Designing a minibinder against an HxlR-type helix-turn-helix protein

The target is a bacterial protein containing an HxlR-type helix-turn-helix domain, a fold associated with DNA binding. The site is mostly helical, with hydrophobic side chains bordered by charged and polar ones.

Target sequence: MFDETCIFSVAARFLGDKWTMIVLVALLERTKRYNELQKQIPTISPKMLAQTLKSLEEWGFISREVYPEIPPRVEYSLTPFGRSLMPTLSVLFDWAIENESKLRKIK

The starting design is a helical minibinder of 68 residues: RFEELAESFYDLYEETGSERFRSLYERARTSGDVSSILREFVREARKVGVDPEVAALVYLRAFREAQQ

The binder's fourth helix lies across two stretches of the target, one including V25, L28 and E29 and the other running from R83 to I97. Its third helix meets target D94, I97, E98 and E100. All structures and binding effects described here are computed predictions, and none has been measured. Each mutant is made from the running best, initially the starting design, and compared with it.

The first mutant is E53I, in the fourth helix, where the glutamate rests against target L28 and M86 and forms a salt bridge with R83. The substitution is predicted to be neutral and is not kept. Isoleucine retains the contacts with L28 and M86 and adds target P87, while the backbone of binder P52 gains a hydrogen bond to target S90. These gains may roughly offset the lost salt bridge.

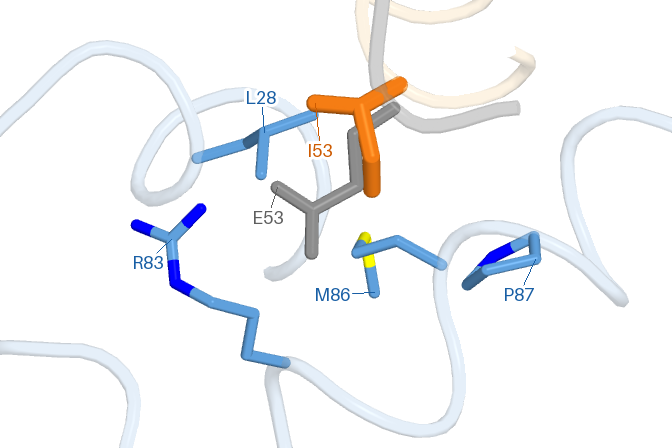
E53I beside target L28, R83, M86 and P87, with the old side chain in gray, the new one in orange and target residues in blue. Here and below, any dashes link polar atoms that lie close in one sampled model; the text counts only contacts that most of the models share.

One helical turn along, L57Y replaces a leucine that lies against target L28 and E29. The mutant is a poorer predicted binder. It cannot be placed on the target with confidence, so its contacts are unknown, but a long, rigid tyrosine may fit this surface less well than leucine does.

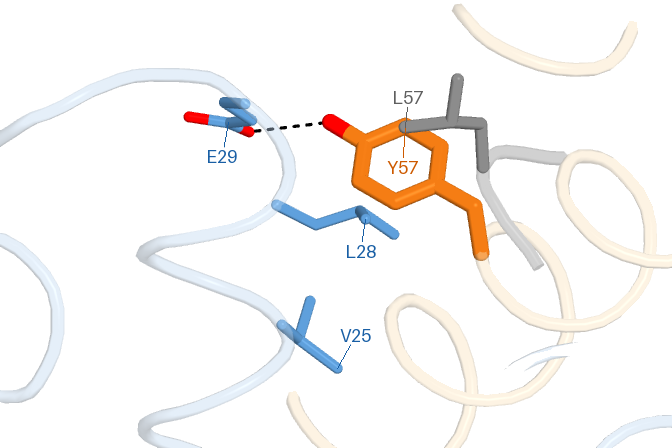
L57Y with target V25, L28 and E29.

P52Y changes the proline near the start of the fourth helix, which contacts target P87. This mutant scores below the running best and has no reliable bound arrangement. Proline restrains the backbone and often suits the beginning of a helix, so tyrosine may sacrifice both local shape and a compact contact.

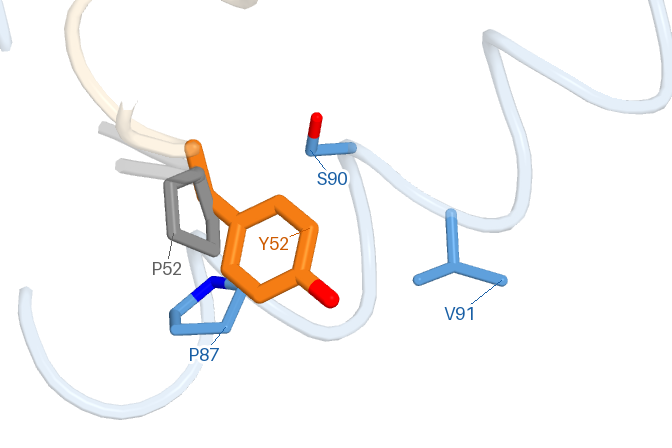
P52Y near target P87, S90 and V91.

A55T/A56S adds hydroxyl groups at adjacent positions in the same helix. Binder A55 only grazes target S90, and A56 has no consistent partner. The pair is predicted to be neutral, and both alanines stay. T55 hydrogen-bonds to target S90, while S56 touches M86 and makes hydrogen bonds to the M86 backbone and to S90. Elsewhere, binder S35 gains a hydrogen bond to target R104. Polar groups give up bonds to water on entering an interface, which may be why the new bonds bring no net advantage.

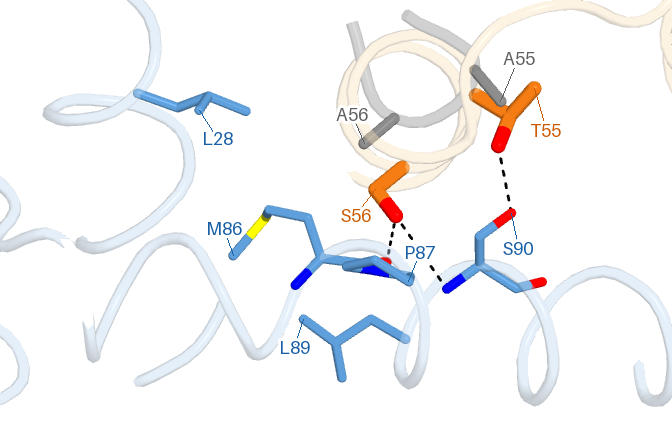
A55T/A56S with target L28, M86, P87, L89 and S90.

L57R/Q67R puts arginine in place of the leucine that meets target L28 and E29, and of a glutamate near the binder's C terminus that has no lasting contact. The modelled interface deteriorates, and the binder's position becomes uncertain. Loss of leucine packing is a plausible cause, although this mutant alone cannot separate the two substitutions.

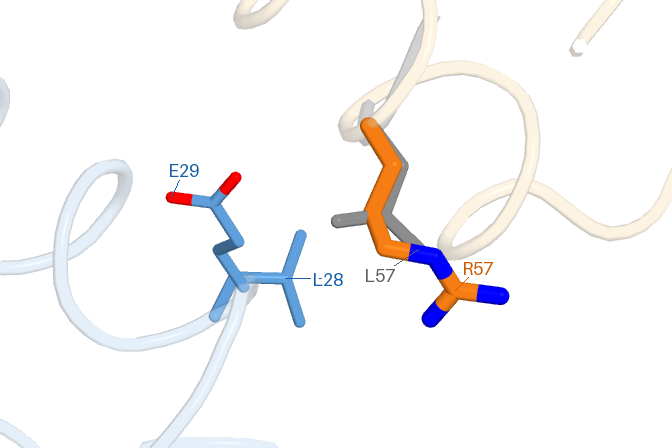
The L57R substitution of the pair, beside target L28 and E29.

L57N exchanges the same leucine, next to target L28 and E29, for a small amide. The substitution is predicted to be deleterious. No dependable complex emerges, but asparagine is polar and a weak helix former, and it probably cannot reproduce leucine's hydrophobic fit against L28.

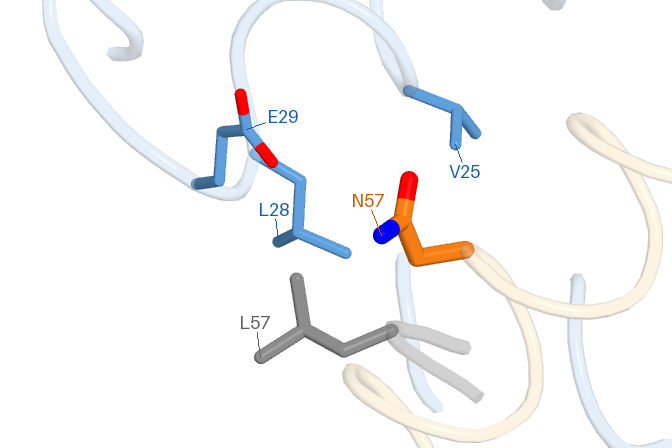
L57N with target V25, L28 and E29.

L57R now alters that contact with target L28 and E29 while leaving binder Q67 intact. The mutant scores below the running best, again without a well-defined placement, so L57R is enough to cause a decline without Q67R. The nearby negative charge of E29 does not appear to make arginine suitable. Together, the tyrosine, asparagine and arginine results suggest that position 57 favors a medium-sized aliphatic side chain.

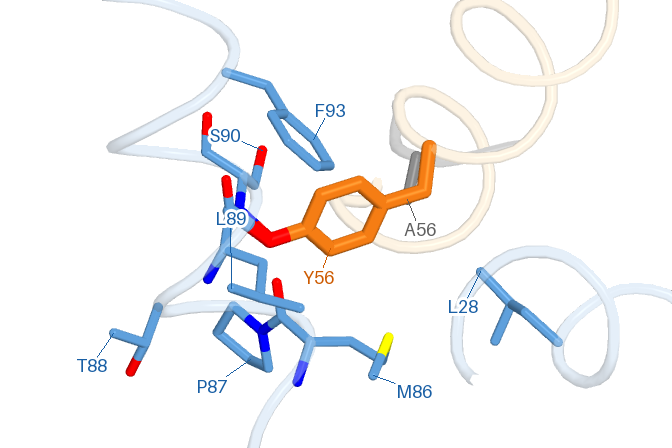
L57R alone, with target V25, L28 and E29.

A56Y introduces an aromatic ring where the binder's alanine makes no persistent contact with the target. The mutant is a far poorer predicted binder, and how it would sit on the target is unresolved. Whatever room surrounds the alanine is probably too small, or of the wrong shape, for tyrosine.

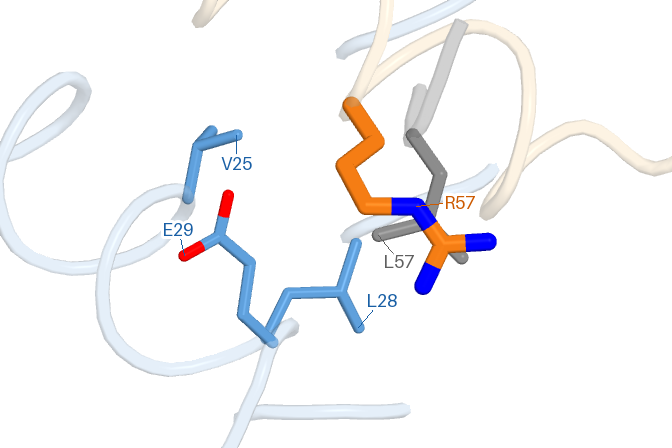
A56Y among target L28, M86, P87, T88, L89, S90 and F93.

Y59L replaces a fourth-helix tyrosine that lies against target F93, D94 and I97 and hydrogen-bonds to D94. The modelled interface deteriorates sharply, leaving no trustworthy set of contacts. Leucine is hydrophobic but has neither the broad ring nor the hydroxyl, and the loss of either or both could explain the result.

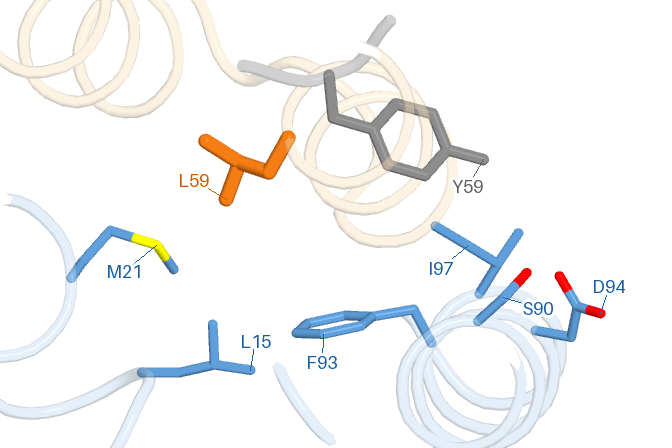
Y59L with target L15, M21, S90, F93, D94 and I97.

A56L places a branched aliphatic side chain at the alanine that lacks a steady target partner. The mutant is a far better predicted binder and becomes the running best. L56 reaches target V25, L28, M86, L89, S90 and F93, joining both stretches of the site. Binder Y59 no longer rests against target D94, and binder E4 is no longer close to the like charge of target E29. The likely source of the gain is that leucine fills a largely hydrophobic pocket that alanine and serine are too short to occupy and tyrosine fits badly.

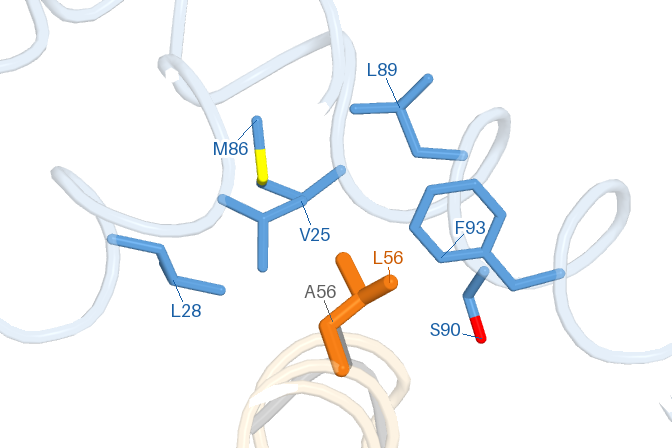
A56L among target V25, L28, M86, L89, S90 and F93.

L56F exchanges the new leucine, with its contacts to target V25, L28, M86, L89, S90 and F93, for phenylalanine. The substitution is predicted to be strongly deleterious, and the mutant has no convincing bound position. Since phenylalanine lacks tyrosine's hydroxyl, the difficulty they share is probably the bulk and flatness of the ring. Hydrophobicity seems to help here only when the shape also fits.

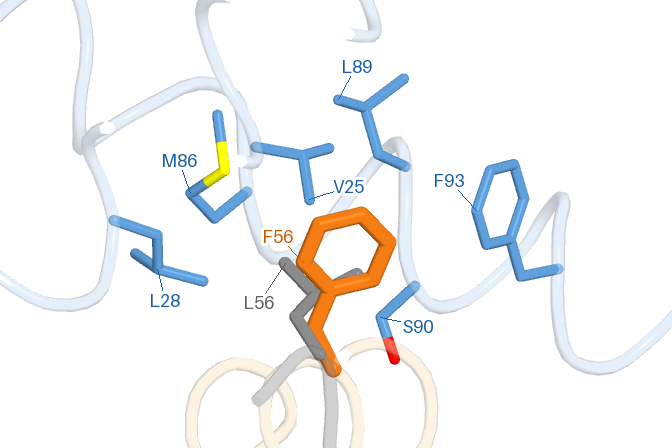
L56F among target V25, L28, M86, L89, S90 and F93.

E53Y/L56A replaces the glutamate, which now touches target L28, R83 and M86 and pairs with the charge of R83, and returns the pocket leucine to alanine. The mutant scores far below the running best, and its contacts cannot be assigned reliably. Undoing A56L would by itself be expected to cost a great deal, so the drop cannot simply be blamed on the tyrosine.

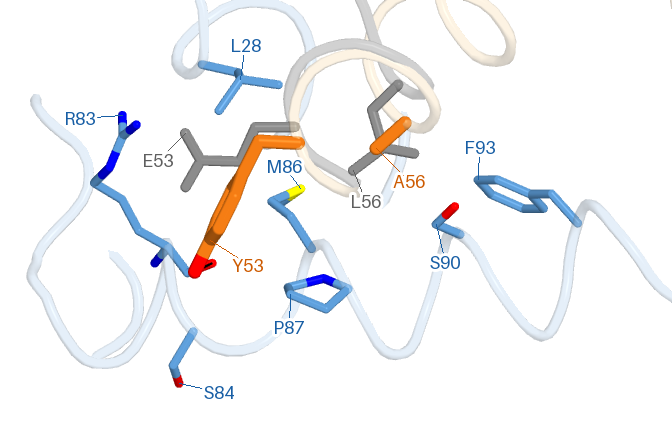
E53Y/L56A with target L28, R83, S84, M86, P87, S90 and F93.

S35N/R46H alters the third helix, where binder S35 hydrogen-bonds to target E100 and binder R46 forms a salt bridge with target E98. The mutant scores about level with the running best and is not carried forward. N35 keeps the hydrogen bond and also lies against E100, while H46 leaves E98 to touch and hydrogen-bond to target D94. This acidic edge of the site appears to accept more than one set of polar partners.

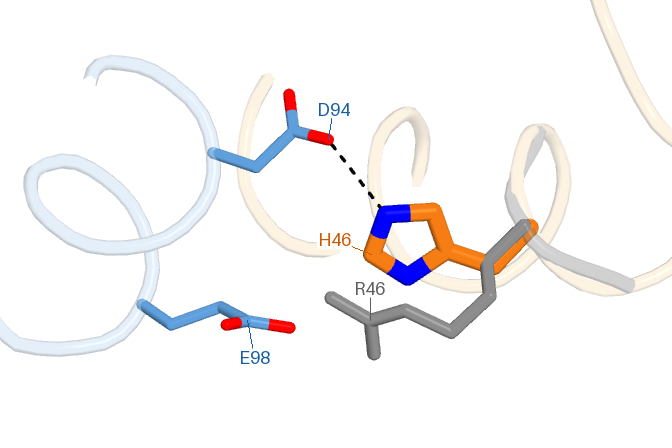
The R46H substitution of the pair, with target D94 and E98.

L60F enlarges a fourth-helix leucine that contacts target V25 and E29 in the running best. The modelled interface improves, and the substitution is kept alongside A56L. F60 lies against target V25, A26 and Q40, and binder Q67 gains a hydrogen bond to target T43. Binder R64 loses its salt bridge with target E29, but also its closeness to the positive charge of target K32. There seems to be room here for a ring that extends the packing toward Q40, although the accompanying polar changes may contribute as well.

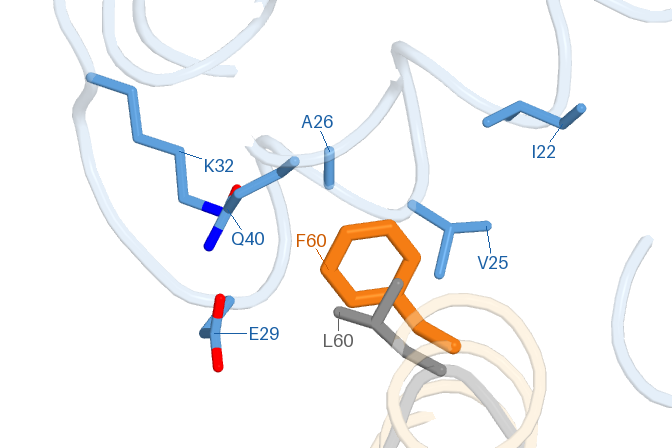
L60F with target I22, V25, A26, E29, K32 and Q40.

T30A/R64L changes a second-helix threonine with no regular target contact and a fourth-helix arginine that now rests against target Q40. The pair is predicted to be beneficial, and both substitutions enter the running best. A30 still has no regular partner, and L64 touches Q40 as arginine did, so the contacts do not explain the gain. Leucine may provide that packing without bringing a charge into the interface, or alanine may stabilize its own helix, but neither substitution is tested alone.

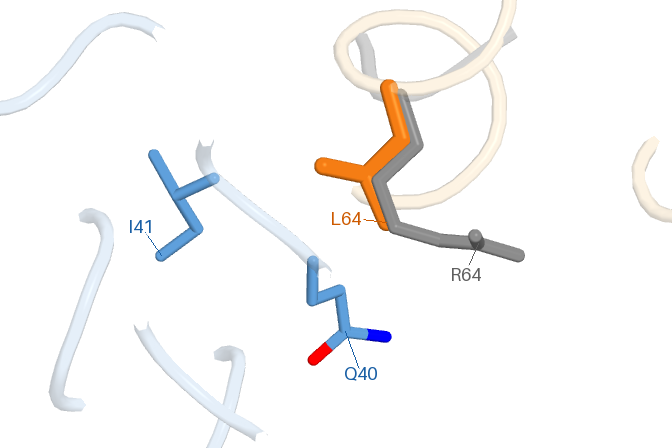
The R64L substitution of the pair, beside target Q40 and I41.

E53W/A55Y introduces two large aromatic residues early in the fourth helix. Binder E53 contacts target L28, R83 and M86, with a salt bridge to R83, and binder A55 just brushes target S90. The mutant is a much poorer predicted binder and finds no dependable position on the target. Crowding and loss of the salt bridge are both plausible causes, and the share of each substitution is unknown.

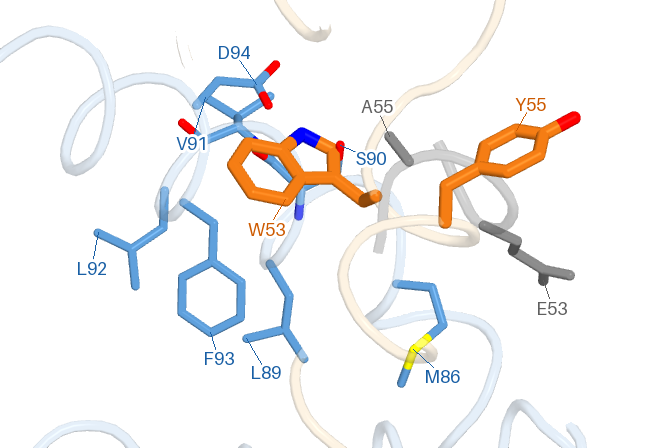
E53W/A55Y superimposed on the earlier design's bound position, with target M86, L89, S90, V91, L92, F93 and D94.

R61Y replaces a fourth-helix arginine that forms a salt bridge with target E29. The substitution is predicted to be neutral, so the arginine stays. Tyrosine lies against E29 and hydrogen-bonds to it, apparently an even exchange for the charge pair.

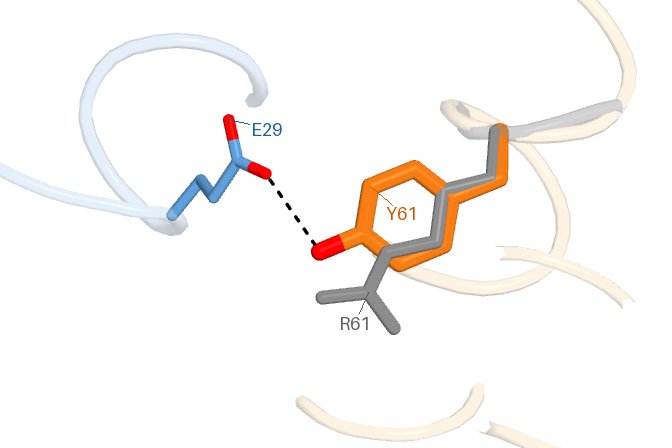
R61Y beside target E29.

The best design overall is T30A/A56L/L60F/R64L. It is a far better predicted binder than the starting design, and its interface is modelled with confidence.

Final sequence: RFEELAESFYDLYEETGSERFRSLYERARASGDVSSILREFVREARKVGVDPEVALLVYFRAFLEAQQ

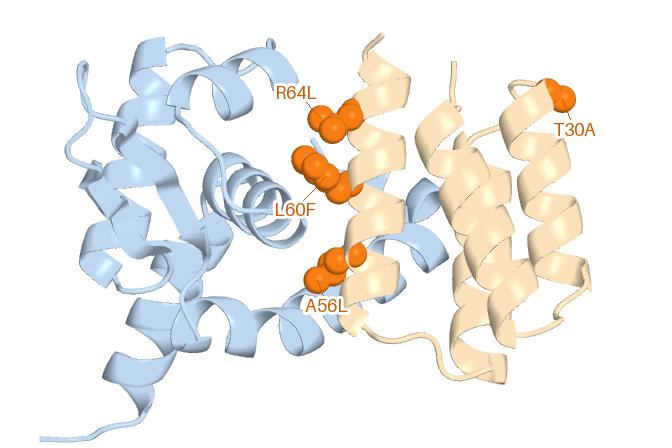
The whole final complex, with the target in pale blue, the binder in pale orange and side chains that differ from the start as orange spheres.

Against this target, the predictions favor a binder whose fourth helix presents hydrophobic side chains of closely matched shape. Leucine at position 56 gives the largest predicted gain, sitting among target L28, M86, L89, S90 and F93. Position 57 favors leucine against target L28 and E29. Position 59 favors tyrosine, with its ring against target F93 and I97 and a hydrogen bond to D94, and position 60 favors phenylalanine across target V25, A26 and Q40. Proline is preferred to tyrosine at position 52, and leucine at 64 is favored in combination with alanine at 30.

Around this core, binder L38, R39 and V42 cover target I97, and binder F63 meets target I22, though none of these positions is varied. The polar border looks more adaptable: binder positions 35, 46, 53 and 61 accept certain replacements that preserve contact with the target, without predicted gain, and added hydrogen bonds at 55 and 56 likewise bring no advantage. The predictions argue against aromatic rings at 56 or a return to alanine there, against tyrosine, arginine or asparagine at 57, against leucine at 59, and against large aromatic residues at 53 and 55 together.